# Side-chain replacements in a minibinder against a bacterial SH3 domain-containing protein

The target was a bacterial SH3 domain-containing protein, or possibly one domain of it.

Target sequence: MKLVSGALARTTSGLNLRSEPRVTDGNIVAVLVKDALAWAVADPAGLWVKVRANGWTVDGKTLYFEADTRSGVKATVRQPAALVYEGEPDPGGWRRASLVGYVSTGYLTVVDGPA

Starting minibinder sequence: MALKKKKKKYSVAELLSILKEIRKFFKGNEVFAAPARRIEHKLKKKKISPEWYNFYVSEVEFMLEKIKKSQ

A model of the two together, with the target as the first chain:
Amino acid sequence: MKLVSGALARTTSGLNLRSEPRVTDGNIVAVLVKDALAWAVADPAGLWVKVRANGWTVDGKTLYFEADTRSGVKATVRQPAALVYEGEPDPGGWRRASLVGYVSTGYLTVVDGPA
Amino acid sequence: MALKKKKKKYSVAELLSILKEIRKFFKGNEVFAAPARRIEHKLKKKKISPEWYNFYVSEVEFMLEKIKKSQ
Repeated sequence: MKLVSGALARTTSGLNLRSEPRVTDGNIVAVLVKDALAWAVADPAGLWVKVRANGWTVDGKTLYFEADTRSGVKATVRQPAALVYEGEPDPGGWRRASLVGYVSTGYLTVVDGPA
Repeated sequence: MALKKKKKKYSVAELLSILKEIRKFFKGNEVFAAPARRIEHKLKKKKISPEWYNFYVSEVEFMLEKIKKSQ
């Protein structure tokens, strides 16, 4: 399976999500946990791929796999402005949210993608 | 991935119909259209675990919420 636009990937380690496809001071916007799921939203360019990680948040600081539980961390948010809210809060205050940014391709395994 | 029991909310046919509308709405926006096409591809396969099915339902709902917010 190929890491291309529309592929679903899983992180093999904790993985910095960056605002640019390079390592610079201050460009880490979030850290994905090991085994986080993310969609490739463009074809890779060199060692970098743009991904989108979807989840839930109640505090804007942590992205979770599911609403209504704090046991399933998907990412820690380092720069709050990078978190995009995709819906209204539920009665418990949980909102769907997403993070978009660049990760190193060397720490992803494709779990669903074209051959 | 955390695996949980979930009530089945949509039939596969309903999801495919919803995804067709999602692809229309996000035409030209690969950030959403490419995942939508991938989910359609997976739903057309016969073998899908309940946990992966629930994940795809959650991702479809995410895109529906995005559509709702943008209208």

All structures and changes in binding described here were predicted by a computer model, and none was measured.

## Helix 3 near target R96

The first variant carried E65K, in helix 3 of the binder, where the original glutamate rested against target R96. This replacement was predicted to diminish binding, and the starting design remained the baseline. The lysine still lay against R96 but now brought a like charge close to it, and binder W52 lost contact with target L37. Repulsion between the lysine and the arginine was the likeliest cause.

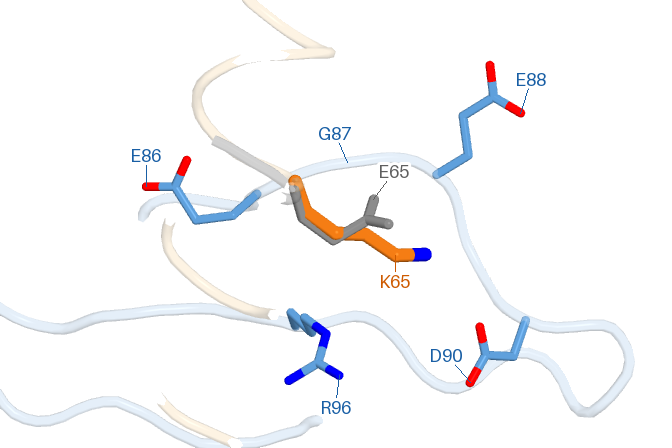
E65K near target E86, G87, E88, D90 and R96, with the old side chain in gray, the new one in orange and target residues in blue. Throughout, dashed lines are the polar contacts of just the one model drawn; the text goes by what most predictions agree on, which may be fewer bonds.

The replacement S58Q, in the same helix, exchanged a serine that only grazed target R96. The variant was predicted to bind more tightly and became the baseline. The glutamine donated or accepted a hydrogen bond at target W56 and settled against target F65. Binder N54 and F55 also came to rest on F65, and binder W52 reached target P114, although binder R38 lost its packing with target D112 and G113. The longer polar side chain probably bridged a gap that serine could not, drawing an aromatic patch of the target into the interface.

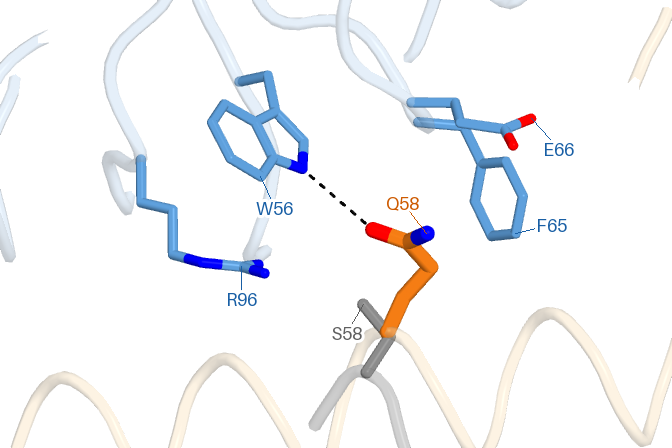
S58Q with target W56, F65, E66 and R96.

## Helix 2 near target V41 and W39

In helix 2, binder V31 lay against target V41. With V31Y, predicted binding was reduced, so the baseline kept its valine. The tyrosine preserved the V41 contact, and a backbone hydrogen bond formed with target R52. These contacts did not explain the decline, though the bulky ring may have been a poor fit.

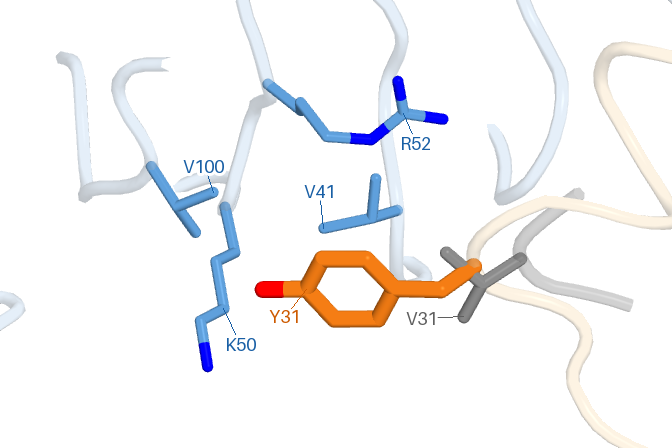
V31Y with target V41, K50, R52 and V100.

Further along the helix, I39W replaced an isoleucine that leaned on the target's W39. Predicted binding was essentially unchanged, and the replacement was not retained. The new tryptophan kept that contact and hydrogen-bonded to target D112. Binder R38 moved off target W39 and onto D112 and G113, while binder K42 and W52 lost their packing with target D112 and P114, respectively. The gains and losses seem to have cancelled.

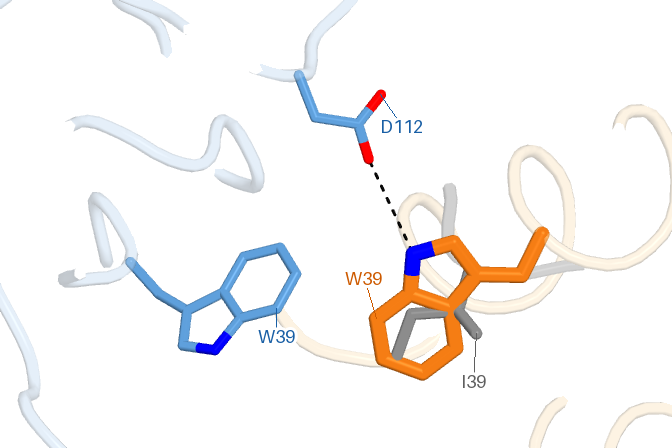
I39W in the binder, with the target's W39 and D112.

Binder P35 also sat against target W39, and the next variant carried P35A. It was expected to be a much weaker binder and was set aside. Alanine still touched the tryptophan, so no missing contact accounted for the size of the effect. Proline rings stack well on aromatic side chains and also restrict the backbone, and either property may have mattered here.

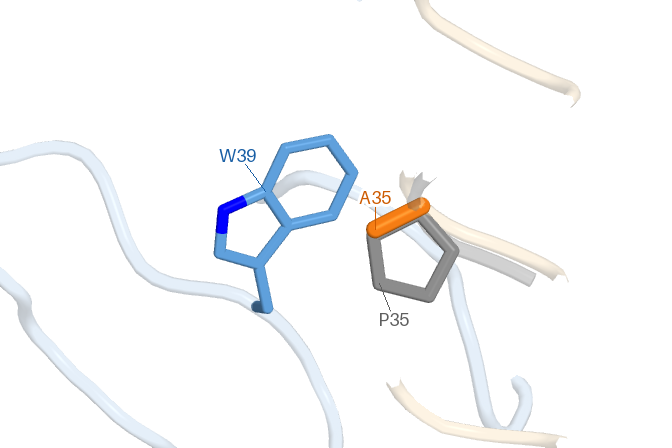
P35A beside target W39.

## Positions facing target R96 and R52

In helix 3, binder E61 formed a salt bridge with target R96. The replacement E61Y was expected to reduce affinity sharply, and the baseline stood. Tyrosine lay against the arginine but could not pair with its charge, and the binder shifted on the target. Binder Q58 lost its hydrogen bond to target W56, and binder N54 and F55 came away from target F65. The salt bridge may therefore have helped to hold the helix in place, although the added bulk could also have displaced it.

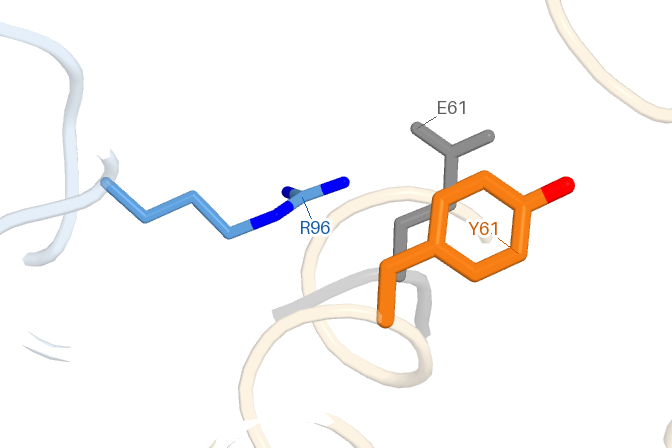
E61Y beside target R96.

Position 31 was revisited with V31E, which replaced the valine touching target V41. This variant was expected to enhance affinity and was adopted as the baseline, now carrying both Q58 and E31. The glutamate maintained the V41 contact and engaged target R52 through a backbone hydrogen bond and a salt bridge. Because the tyrosine variant had also made the backbone bond, the charge pairing was the more plausible source of the gain.

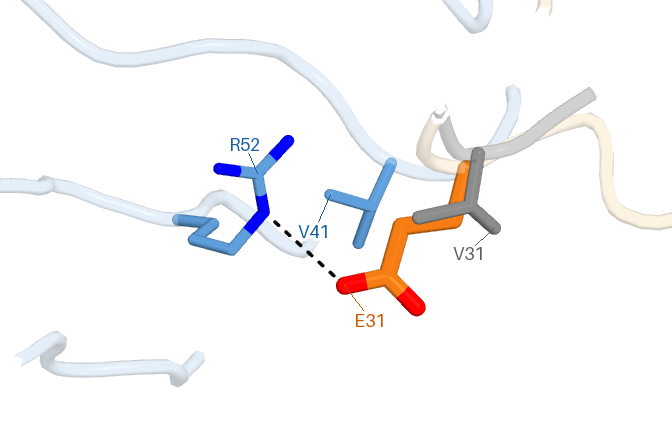
V31E with target V41 and R52.

## Helix 3 near target W39 and N54

Binder E59 hydrogen-bonded to target W39 and N54 and also rested against the latter. Reversing its charge with E59K was predicted to diminish binding severely, and glutamate was kept. The model could not place this variant on the target with confidence, so its contacts could not be interpreted. On chemical grounds, lysine cannot accept hydrogen bonds as a carboxylate does, and its charge would be expected to suit the nearby target R52 and K74 poorly.

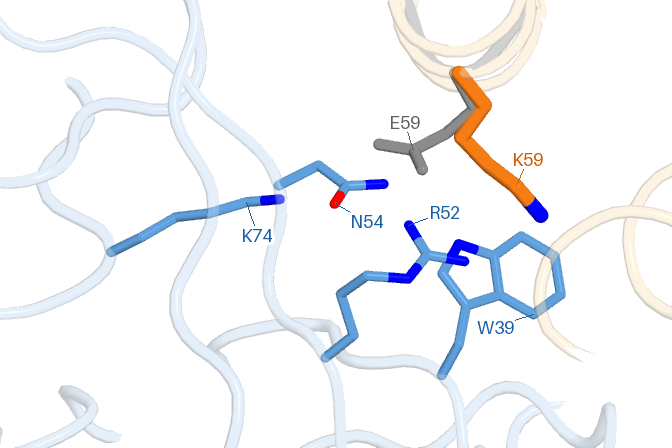
E59K laid onto the pose of the baseline, with target W39, R52, N54 and K74.

One turn away, binder F55 nestled among target L8, L37, W39 and F65. The F55M variant was predicted to bind far more weakly and was not carried forward. Methionine retained L37 and F65 but no longer reached L8 or W39. Nearby, binder W52 lost target L37, binder E59 shifted its packing from target N54 to W39, and binder R38 and Y56 gained contacts with target D112. A slender, flexible side chain apparently could not cover this hydrophobic surface as the flat ring had.

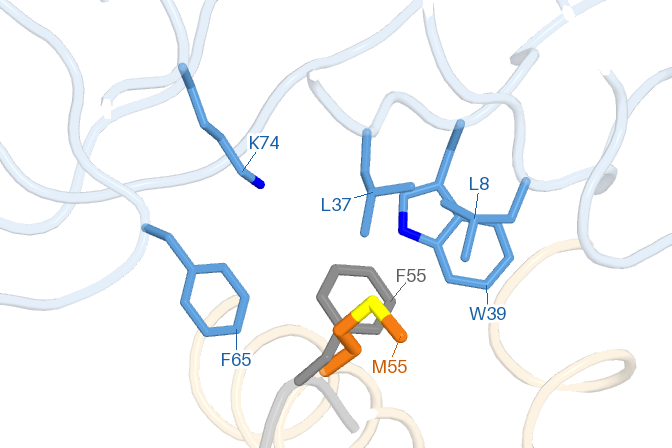
F55M with target L8, L37, W39, F65 and K74.

## The surface around target R52 and W39

In helix 2, E31L replaced the glutamate that touched target V41 and formed a salt bridge and a backbone hydrogen bond with target R52. Predicted binding was greatly reduced, and E31 stayed in the baseline. Leucine preserved the V41 contact and the backbone bond but not the salt bridge, and binder K69 also lost touch with target G87. The result supported the inference that charge mattered more here than hydrophobic packing.

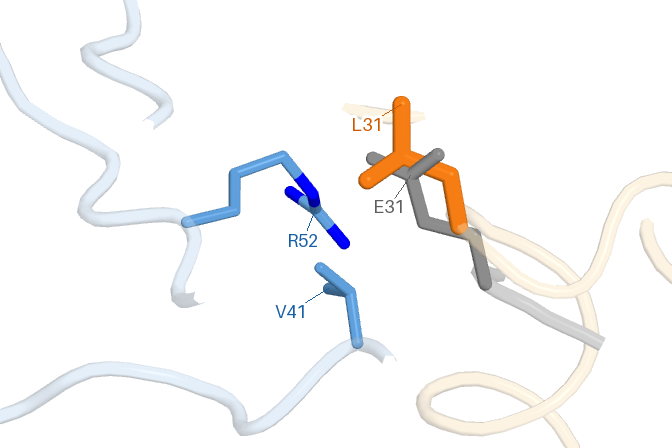
E31L with target V41 and R52.

The replacement E59N put a shorter, neutral amide in place of the helix 3 glutamate bonded to target W39 and N54. A much weaker binder was expected, and the baseline was left alone. Asparagine hydrogen-bonded to target R52 and N54 but merely packed against W39. Helix 2 gained contacts with target S5 and G6, while binder E31 lost its salt bridge to R52, binder R38 left W39, and binder N54 lost a hydrogen bond to target E66. The rearranged network appeared to be a poor substitute for the original.

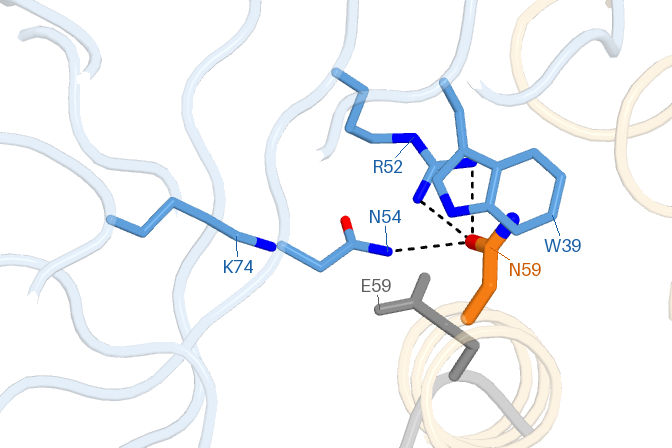
E59N with target W39, R52, N54 and K74.

With F55V, a small branched residue replaced the ring that contacted target L8, L37, W39 and F65. This replacement was expected to reduce affinity markedly and was discarded. Valine touched all of these except W39. Helix 2 picked up contacts with target S5, G6 and A7, but the binder lost the E31 salt bridge to target R52, the R38 contact with target W39 and the Q58 hydrogen bond to target W56. Methionine and valine had both failed to reach W39, suggesting that the size and shape of phenylalanine mattered beyond its hydrophobicity.

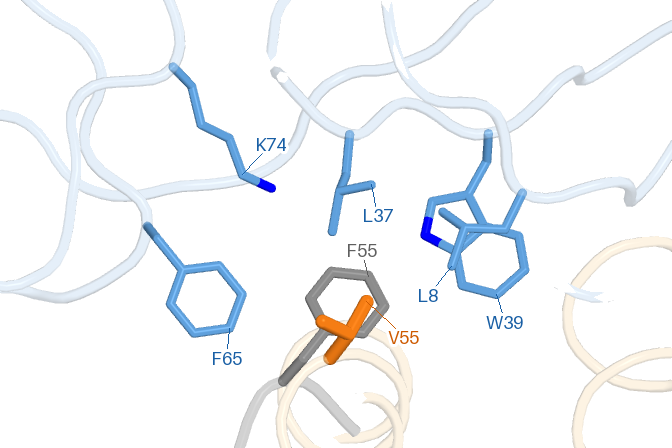
F55V with target L8, L37, W39, F65 and K74.

In the E31R variant, arginine took the place of the glutamate that lay on target V41 and paired with target R52. It was predicted to bind much more weakly, so the baseline did not change. The V41 contact and the backbone bond to R52 survived, but the salt bridge was gone and the new positive charge sat close to target K50. Binder N54 and Q58 also separated from target F65. Together, the replacements at position 31 pointed to a preference for an acid beside these basic target residues.

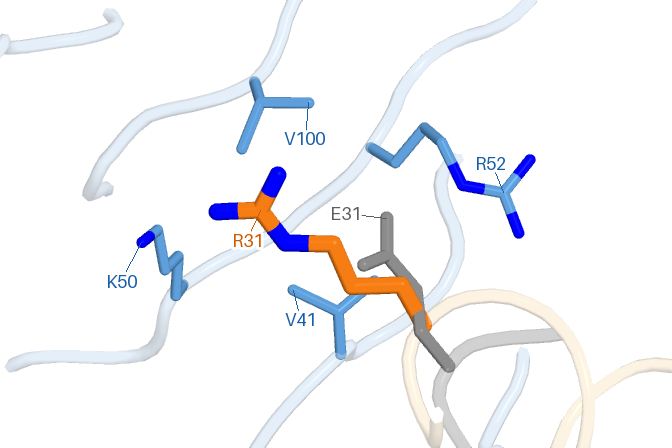
E31R with target V41, K50, R52 and V100.

The proline resting on target W39 was next exchanged through P35L. Predicted binding was again strongly reduced, and proline was retained. Leucine touched W39, but binder E31 lost its backbone bond to target R52, and binder N54 lost its contacts with target F65 and E66. Since alanine and the larger leucine both fared poorly, the shape or backbone constraint of proline was a better explanation than volume alone.

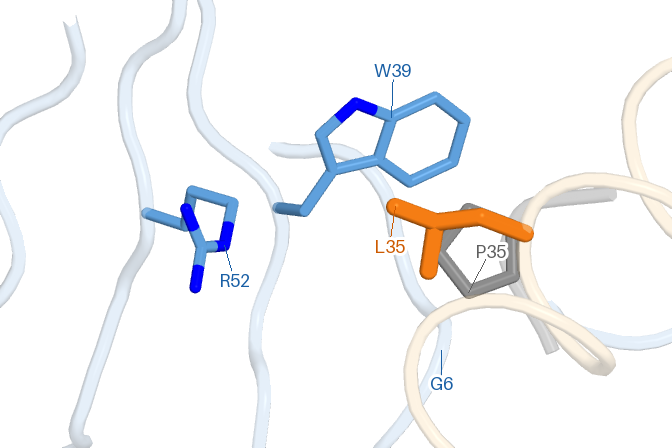
P35L with target G6, W39 and R52.

The replacement E59D shortened by a single methylene the acid that hydrogen-bonded to target W39 and N54. It was predicted to diminish binding substantially and was not adopted. Aspartate kept those hydrogen bonds, though it packed against W39 instead of N54, and binder R38 and Y56 gained contacts with target D112. The contacts alone did not explain so large a loss. The shorter side chain may have reached its partners only with strain, and aspartate also favors helices less than glutamate does.

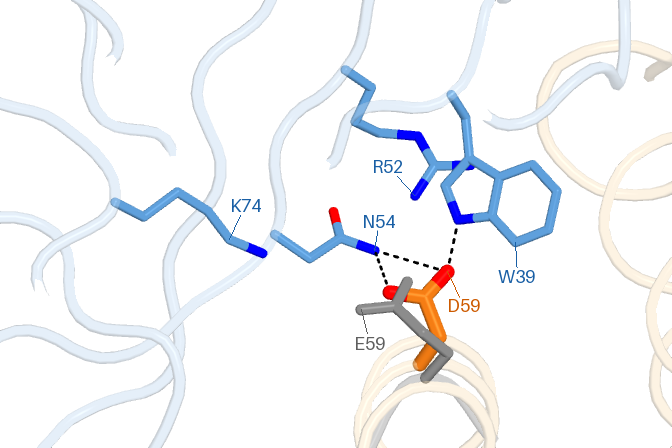
E59D with target W39, R52, N54 and K74.

## The periphery of the interface

Binder A34, in helix 2, made only glancing contact with target G6. The A34E variant was expected to bind about as well as the baseline, which kept its alanine. The glutamate rested on G6, while binder R38 left target W39 to lie against G6 and A7 and hydrogen-bond to the G6 backbone. This exchange of contacts seemed to bring no net benefit.

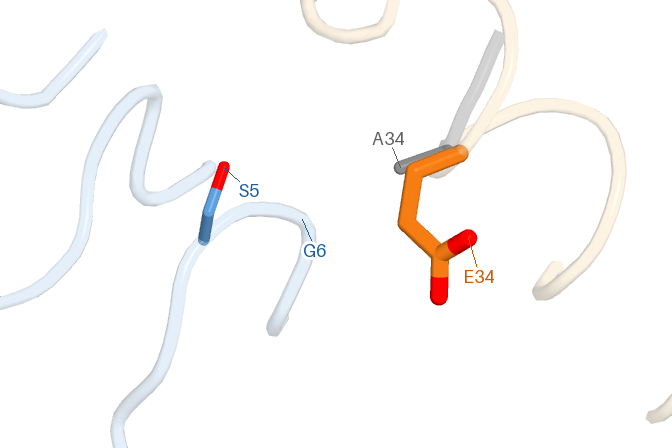
A34E with target S5 and G6.

The replacement L3F fell in a loop near the binder's N terminus, where leucine had no stable contact with the target. Predicted binding was effectively unchanged, and leucine remained. Phenylalanine likewise found no lasting partner, which probably explained the neutral result. Binder E31 lost its backbone bond to target R52, a further sign that this bond contributed little.

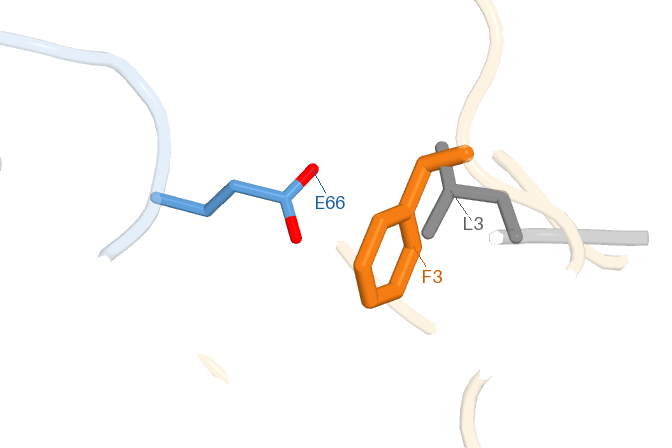
L3F with target E66.

## The complex and the preferences of the target

The best design overall combined S58Q and V31E. It was predicted to bind far more tightly than the starting design, and its interface was modelled with confidence.

Final minibinder sequence: MALKKKKKKYSVAELLSILKEIRKFFKGNEEFAAPARRIEHKLKKKKISPEWYNFYVQEVEFMLEKIKKSQ

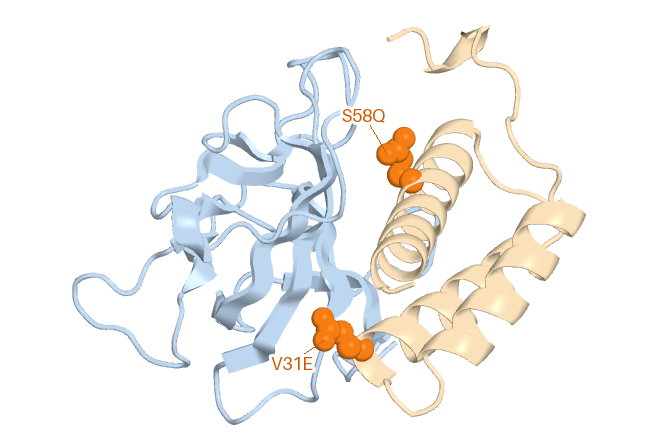
The whole final complex, with the target in pale blue, the binder in pale orange and the side chains that differ from the start as orange spheres.

The predictions favored a binder that surrounded target W39 with closely fitting side chains: proline at position 35, phenylalanine at 55 and glutamate at 59. The phenylalanine also covered target L8, L37 and F65, and the glutamate hydrogen-bonded to both W39 and target N54. Even conservative replacements among these positions carried large predicted penalties. Alongside them, glutamine at 58 was preferred to serine, probably because it reached target W56 and F65.

The target's arginines called for acidic partners, with binder E31 facing R52, and binder E61 and E65 facing R96. Binder W52, F62, R38 and K66 also made extensive or charged contacts, but were never replaced, so their importance remained untested. Larger side chains at binder positions 3, 34 and 39 brought no predicted gain. The predictions argued against positive charge at 31, 59 or 65, tyrosine at 31 or 61, leucine at 31, a smaller aliphatic side chain at 55, a shorter one at 59, and alanine or leucine in place of the proline at 35.